Scientist: The target is 3-hydroxyacyl-ACP dehydratase from Actinomycetes.

Target sequence: MTGASPLAGAVEVLPGDGEFATAARFTVDAAETVLPGHYPGFPIFPGVCLVECTHQGALATAPDGAKGTALAAVESTRFTGPVFPGDRVDIAMAWQRTPDGDWQCRARLSTARGPAASVRLRYARRPAGEAAA

Starting antibody Fv: VH: DVQLQESGPSLVKPSQTLSLTCSVTGDSVTSGIWSWIRKFPGNRLEYMGYVLPSGLTIYNPSLKSRISITRDTSKNQYYLDLNSVTTEDTATYYCANTFRGYWGQGTLVTVSA VL: DIVLTQSPATLSVTPGNSVSLSCRASQSVMMALHWYQQKSHESPRLLIKYASTRASGIPSRFRGRGRGTRFRLSINSVETEDFGMYFCQQTFDLVFTFGGGTKLEIK

All the structures and effects we discuss are computed predictions of the binding interface, not measurements.

Numbering each chain sequentially, what does heavy-chain S28T in CDR-H1 do?

Colleague: It is predicted to leave binding about the same. Threonine adds a methyl group, but neither residue holds a steady contact with the target. The starting design remains our template, the best design so far.

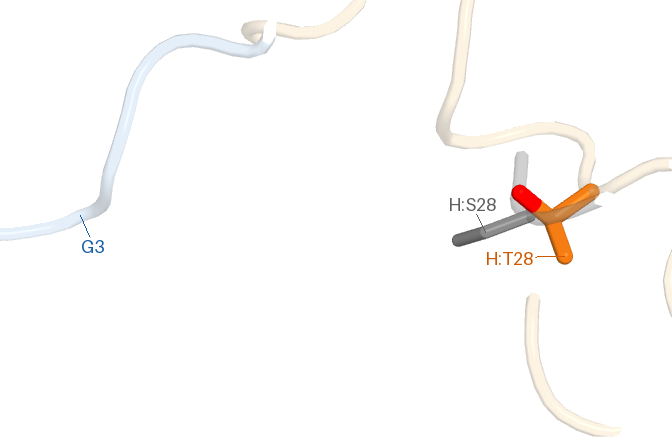
Heavy-chain S28T near target G3, with the old side chain in gray, the new one in orange and target residues in blue. Only one of the repeated predictions is pictured each time, with dashes for its possible hydrogen bonds; the description keeps to bonds found in a majority of the models.

Scientist: What about light-chain R54F in CDR-L2?

Colleague: No real change in binding is expected. A positive charge gives way to an aromatic ring, yet neither engages the target consistently. The pose shifts and heavy-chain L52 loses contact with target E52, at no apparent cost. We keep the template.

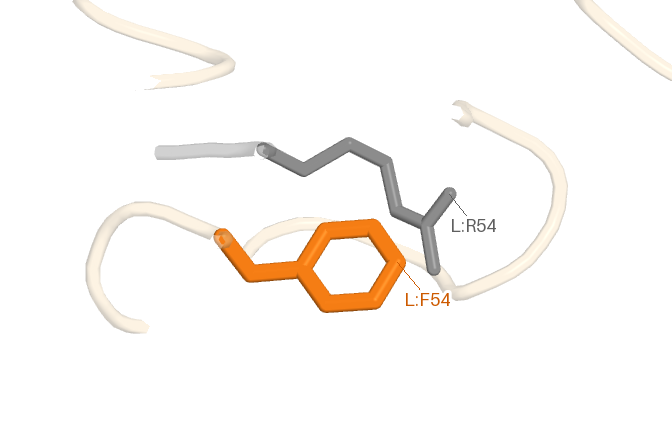
Light-chain R54F, with no target residue close enough to draw.

Scientist: Suppose we combine heavy-chain L52V and Y59L, both in CDR-H2.

Colleague: Predicted binding stays about level, so neither is kept. L52 rests against V48 and E52 on a target helix, while the shorter valine reaches only E52. Replacing Y59 removes a contact with A133 at the target's C-terminus. As the pose shifts, light-chain M30 trades target T80 for P82, and light-chain L94 loses target V74. The interface seems to absorb this rearrangement.

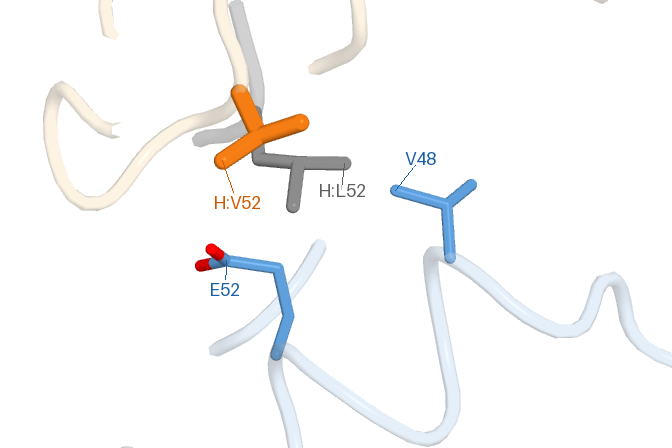
Heavy-chain L52V with target V48 and E52.

Scientist: How does light-chain L94G in CDR-L3 fare?

Colleague: It is predicted to weaken binding sharply. In the template, L94 nestles among target V48 and V51 on the helix and V74, T77 and F79 on strands. Glycine has no side chain to fill that largely hydrophobic patch, and it may also loosen the loop. The variant cannot be placed reliably on the target, which suggests the leucine is an anchor. It stays.

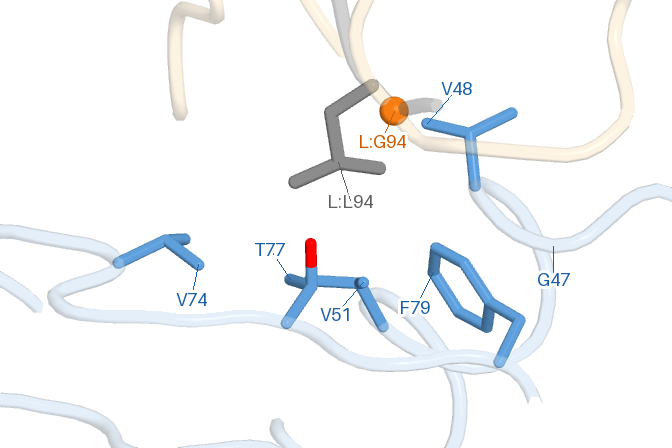
Light-chain L94G with target G47, V48, V51, V74, T77 and F79.

Scientist: And heavy-chain F99Q in CDR-H3?

Colleague: That is expected to hurt badly. F99 lies against target V34 and P46, both nonpolar, and a flexible, polar glutamine is probably a poor substitute for a broad ring there. The predicted complex is too uncertain to show new contacts, and the template keeps phenylalanine.

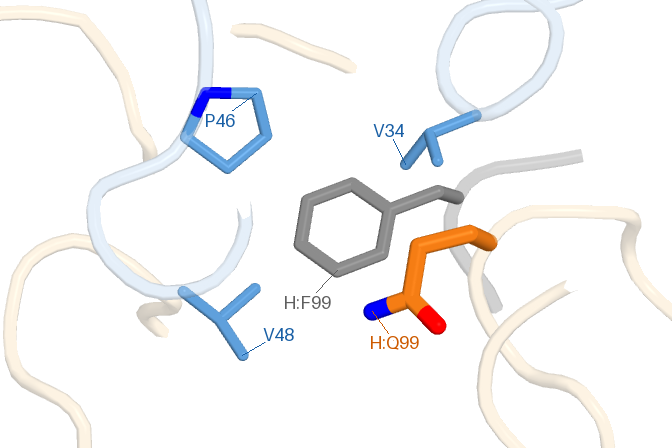
Heavy-chain F99Q with target V34, P46 and V48.

Scientist: What happens with light-chain D93G in CDR-L3?

Colleague: The mutation is predicted to be roughly neutral. D93 only grazes target T77 and F79, and glycine still brushes F79, so the acidic side chain seems to contribute little. Light-chain M30 picks up target P82, while heavy-chain L52 lets go of target E52. The template is unchanged.

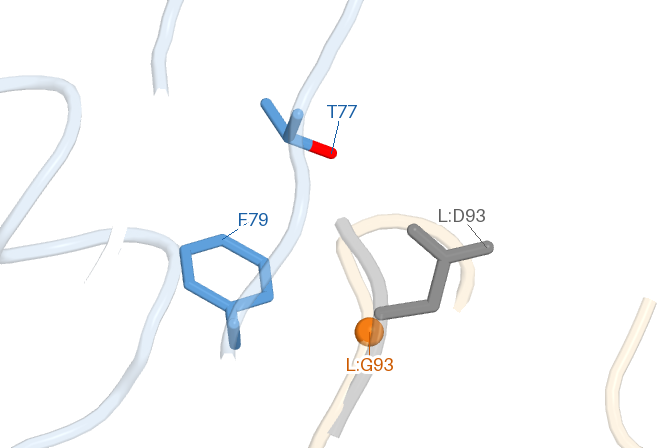
Light-chain D93G with target T77 and F79.

Scientist: How about light-chain F92Y in the same loop?

Colleague: It is expected neither to help nor to hurt. Tyrosine preserves the packing against target F79 and adds a hydrogen bond to that residue's backbone, while light-chain M30 loses target T80. A new hydrogen bond may do little more than replace one made with water. We stay with F92.

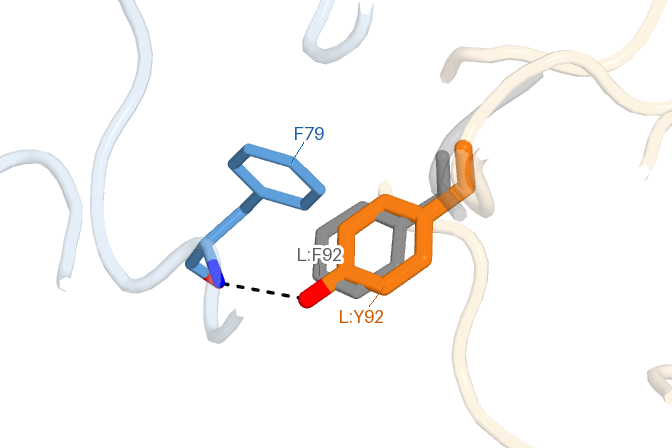
Light-chain F92Y with target F79.

Scientist: What does heavy-chain L56F in CDR-H2 do?

Colleague: It is predicted to strengthen binding. Leucine touches target L71 and V74, whereas phenylalanine spans L71, A72, A73 and V74. The flat ring probably covers this nonpolar stretch of strand more fully. The pose adjusts, with heavy-chain P53 taking over from L52 against target E52. L56F goes into the template.

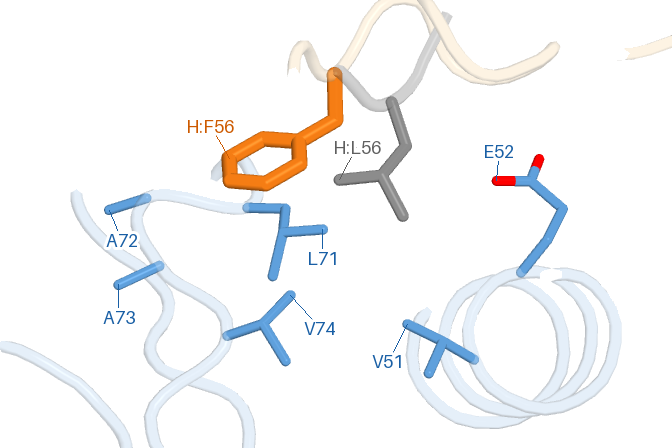
Heavy-chain L56F with target V51, E52, L71, A72, A73 and V74.

Scientist: What if we pair heavy-chain S31D in CDR-H1 with S54N in CDR-H2?

Colleague: Together they are predicted to weaken binding greatly, and both are dropped. In this template, S31 only skims target S5, but S54 makes two hydrogen bonds to target E52, one involving backbone. The variant has no dependable pose. Asparagine may be too long to preserve that geometry, or the added negative charge may be unwelcome, but the pair doesn't let us separate those effects.

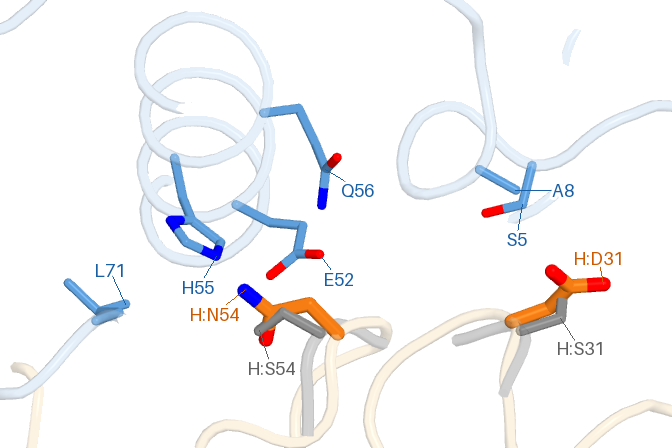
Heavy-chain S54N and S31D, laid onto the template's pose, with target S5, A8, E52, H55, Q56 and L71.

Scientist: And light-chain A32L in CDR-L1 together with light-chain T53I in CDR-L2?

Colleague: This pair is expected to help. A32 has no steady contact, while leucine reaches target I44 and P46. T53 just brushes target F42, while isoleucine settles against target L35. In the shifted pose, light-chain M30 gains target I44 and light-chain Y50 loses it. Both mutations bring more hydrocarbon to nonpolar loop residues, a plausible source of the gain, though neither can be credited alone. The template takes both.

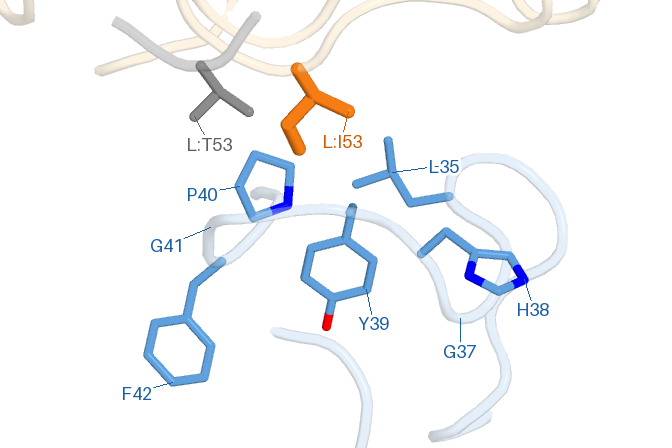
Light-chain T53I with target L35, G37, H38, Y39, P40, G41 and F42.

Scientist: What comes of heavy-chain P53Y in CDR-H2?

Colleague: Binding is predicted to weaken. Proline contacts target S5, P6 and E52. Tyrosine keeps those, adds A4 and hydrogen-bonds to E52. However, the pose moves, heavy-chain S54 loses both its hydrogen bonds to E52, and heavy-chain F99 comes off target V48. The compact, rigid proline may be holding its neighbor S54 in position, so it stays.

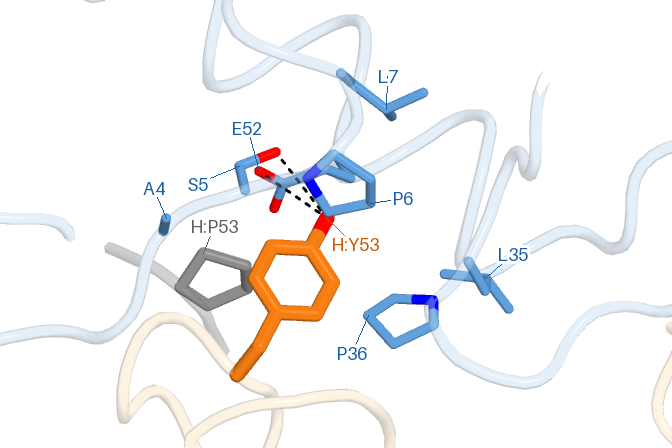
Heavy-chain P53Y with target A4, S5, P6, L7, L35, P36 and E52.

Scientist: How does heavy-chain R100K in CDR-H3 compare?

Colleague: Predicted binding is essentially unchanged, although the pose shifts. R100 hydrogen-bonds to the backbone of target T33 in the starting design, but has no lasting contact in the current template. Lysine keeps the charge and finds no partner either. Arginine remains.

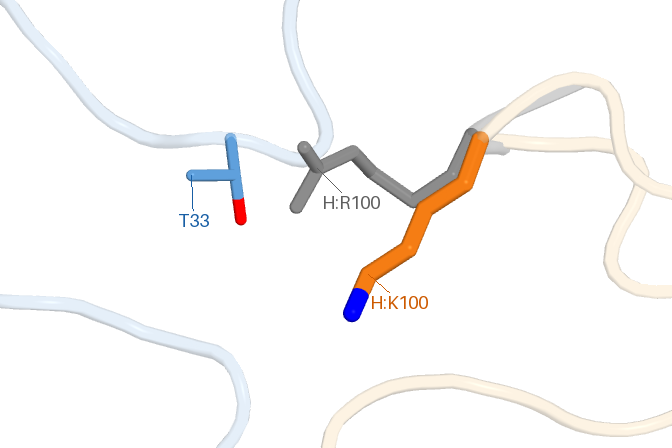
Heavy-chain R100K with target T33.

Scientist: What about heavy-chain T30Y in CDR-H1?

Colleague: It is expected to make little difference, and we leave it out. Threonine grazes target G3, and after a shift in pose tyrosine grazes A4. The ring apparently finds little to rest on along the target's N-terminal tail.

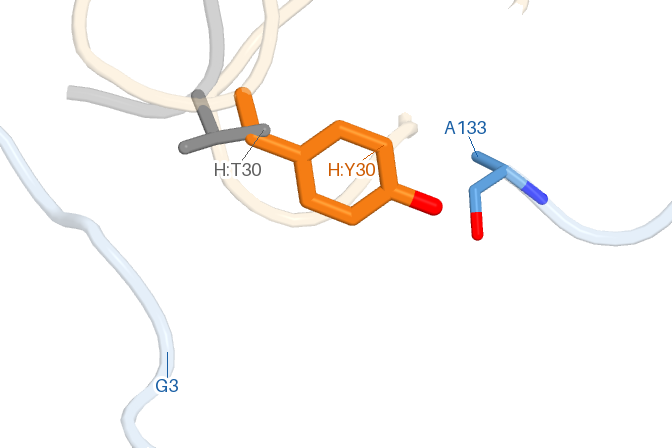
Heavy-chain T30Y with target G3 and A133.

Scientist: And light-chain M31G in CDR-L1?

Colleague: This one is predicted to strengthen binding, so it joins the template. Methionine presses against target I44, which glycine hardly reaches. The pose shifts, light-chain M30 also loses I44, and light-chain I53 gains target H38. Those contacts don't clearly explain the gain. Removing a long side chain may relieve crowding or let the loop settle differently.

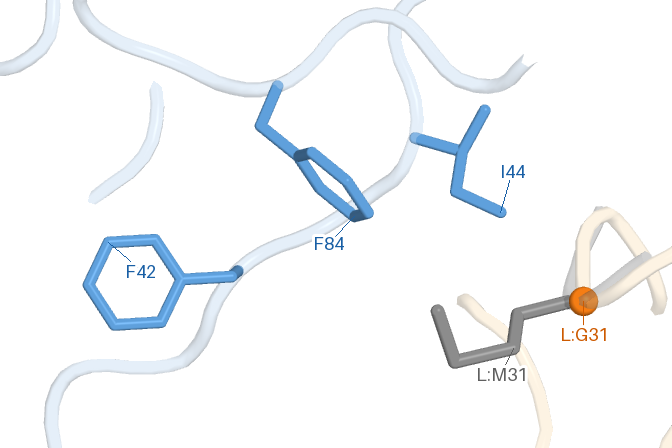
Light-chain M31G with target F42, I44 and F84.

Scientist: Suppose we combine heavy-chain F56W in CDR-H2 with light-chain Y50H in CDR-L2.

Colleague: The combination is expected to hurt. Tryptophan keeps target L71 and V74, gives up A73, and reaches V48, V51 and E52 on the helix, hydrogen-bonding to E52. Histidine touches target P36 where tyrosine touches P43. With the pose altered, heavy-chain I33 loses target V48, light-chain M30 loses target G81, and light-chain I53 trades target H38 for Y39. The bulkier tryptophan may displace other contacts, but the smaller, more polar histidine could equally be responsible. Neither is adopted.

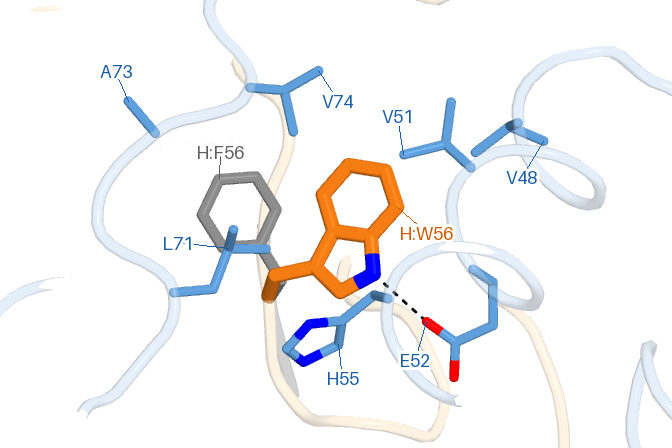
Heavy-chain F56W with target V48, V51, E52, H55, L71, A73 and V74.

Scientist: What does heavy-chain F99L in CDR-H3 do?

Colleague: It is predicted to weaken binding. F99 now sits against target P46 and V48, whereas leucine only skims P46. Light-chain I53 also loses target H38. Taken with the glutamine variant, this suggests that hydrophobicity alone is not enough and that the ring's reach and shape matter. We retain F99.

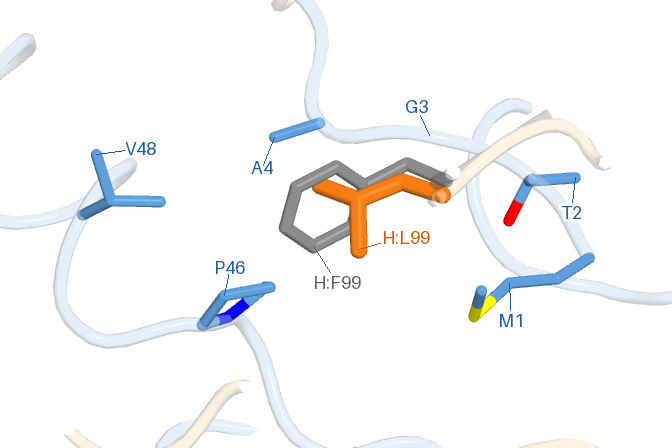
Heavy-chain F99L with target M1, T2, G3, A4, P46 and V48.

Scientist: How about light-chain S56G in CDR-L2?

Colleague: Binding is predicted to hold about steady, so the template stands. Neither serine nor glycine makes a persistent contact. Light-chain I53 again loses target H38, here without an evident penalty, so that contact alone probably counts for little.

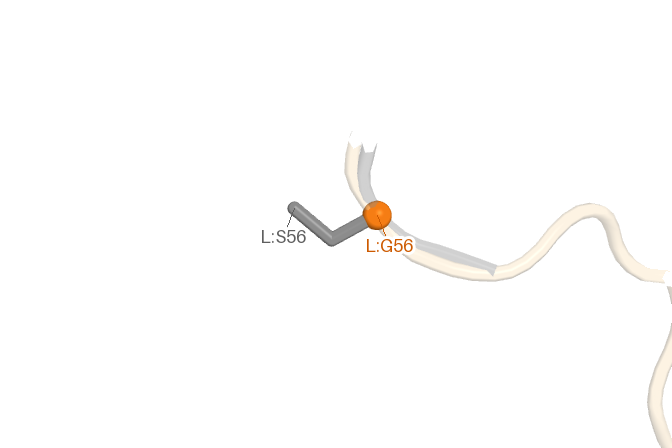
Light-chain S56G, with the template laid onto the variant's pose and no target residue close enough to draw.

Scientist: Which design comes out best overall?

Colleague: The one carrying heavy-chain L56F and light-chain M31G, A32L and T53I. It is predicted to bind much more strongly than the starting design, with moderate confidence in the modelled interface.

Its sequence is: VH: DVQLQESGPSLVKPSQTLSLTCSVTGDSVTSGIWSWIRKFPGNRLEYMGYVLPSGFTIYNPSLKSRISITRDTSKNQYYLDLNSVTTEDTATYYCANTFRGYWGQGTLVTVSA VL: DIVLTQSPATLSVTPGNSVSLSCRASQSVMGLLHWYQQKSHESPRLLIKYASIRASGIPSRFRGRGRGTRFRLSINSVETEDFGMYFCQQTFDLVFTFGGGTKLEIK

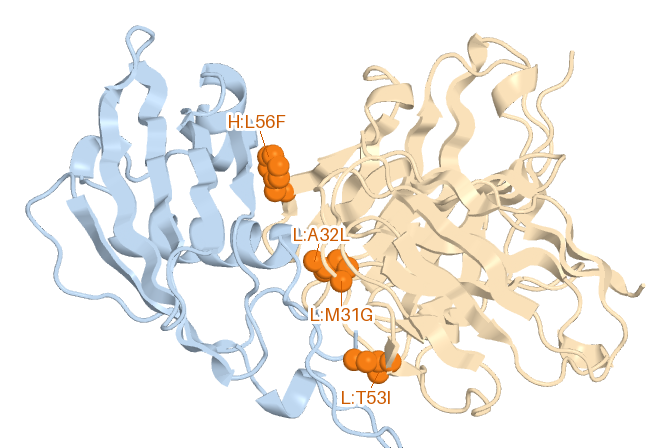
The whole final complex, with the target in pale blue, the binder in pale orange and side chains that differ from the start as orange spheres.

Scientist: So what does this target want from a binder?

Colleague: The predictions favor well-fitted hydrophobic packing around target V48, which is contacted by heavy-chain I33, Y50, L52 and F99 and light-chain L94 and F96. They favor leucine at light-chain 94 against target V48 and V51, and phenylalanine at heavy-chain 99 against target P46 and V48. A phenylalanine at heavy-chain 56 suits the target strand from L71 to V74, and either phenylalanine or tyrosine at light-chain 92 suits target F79.

Along the target's loops, they favor the pairing of light-chain L32, against I44 and P46, with light-chain I53, near H38 and G41, plus glycine at light-chain 31. The main polar attachment appears to be heavy-chain S54 bonding to target E52, with a compact proline beside it.

They argue against stripping the side chain from light-chain 94, making heavy-chain 99 smaller or polar, and adding bulk that disturbs the S54 hydrogen bonds. Mutations at positions that scarcely reach the target offer little, and extra contacts are not expected to help when they come at the expense of the surrounding fit.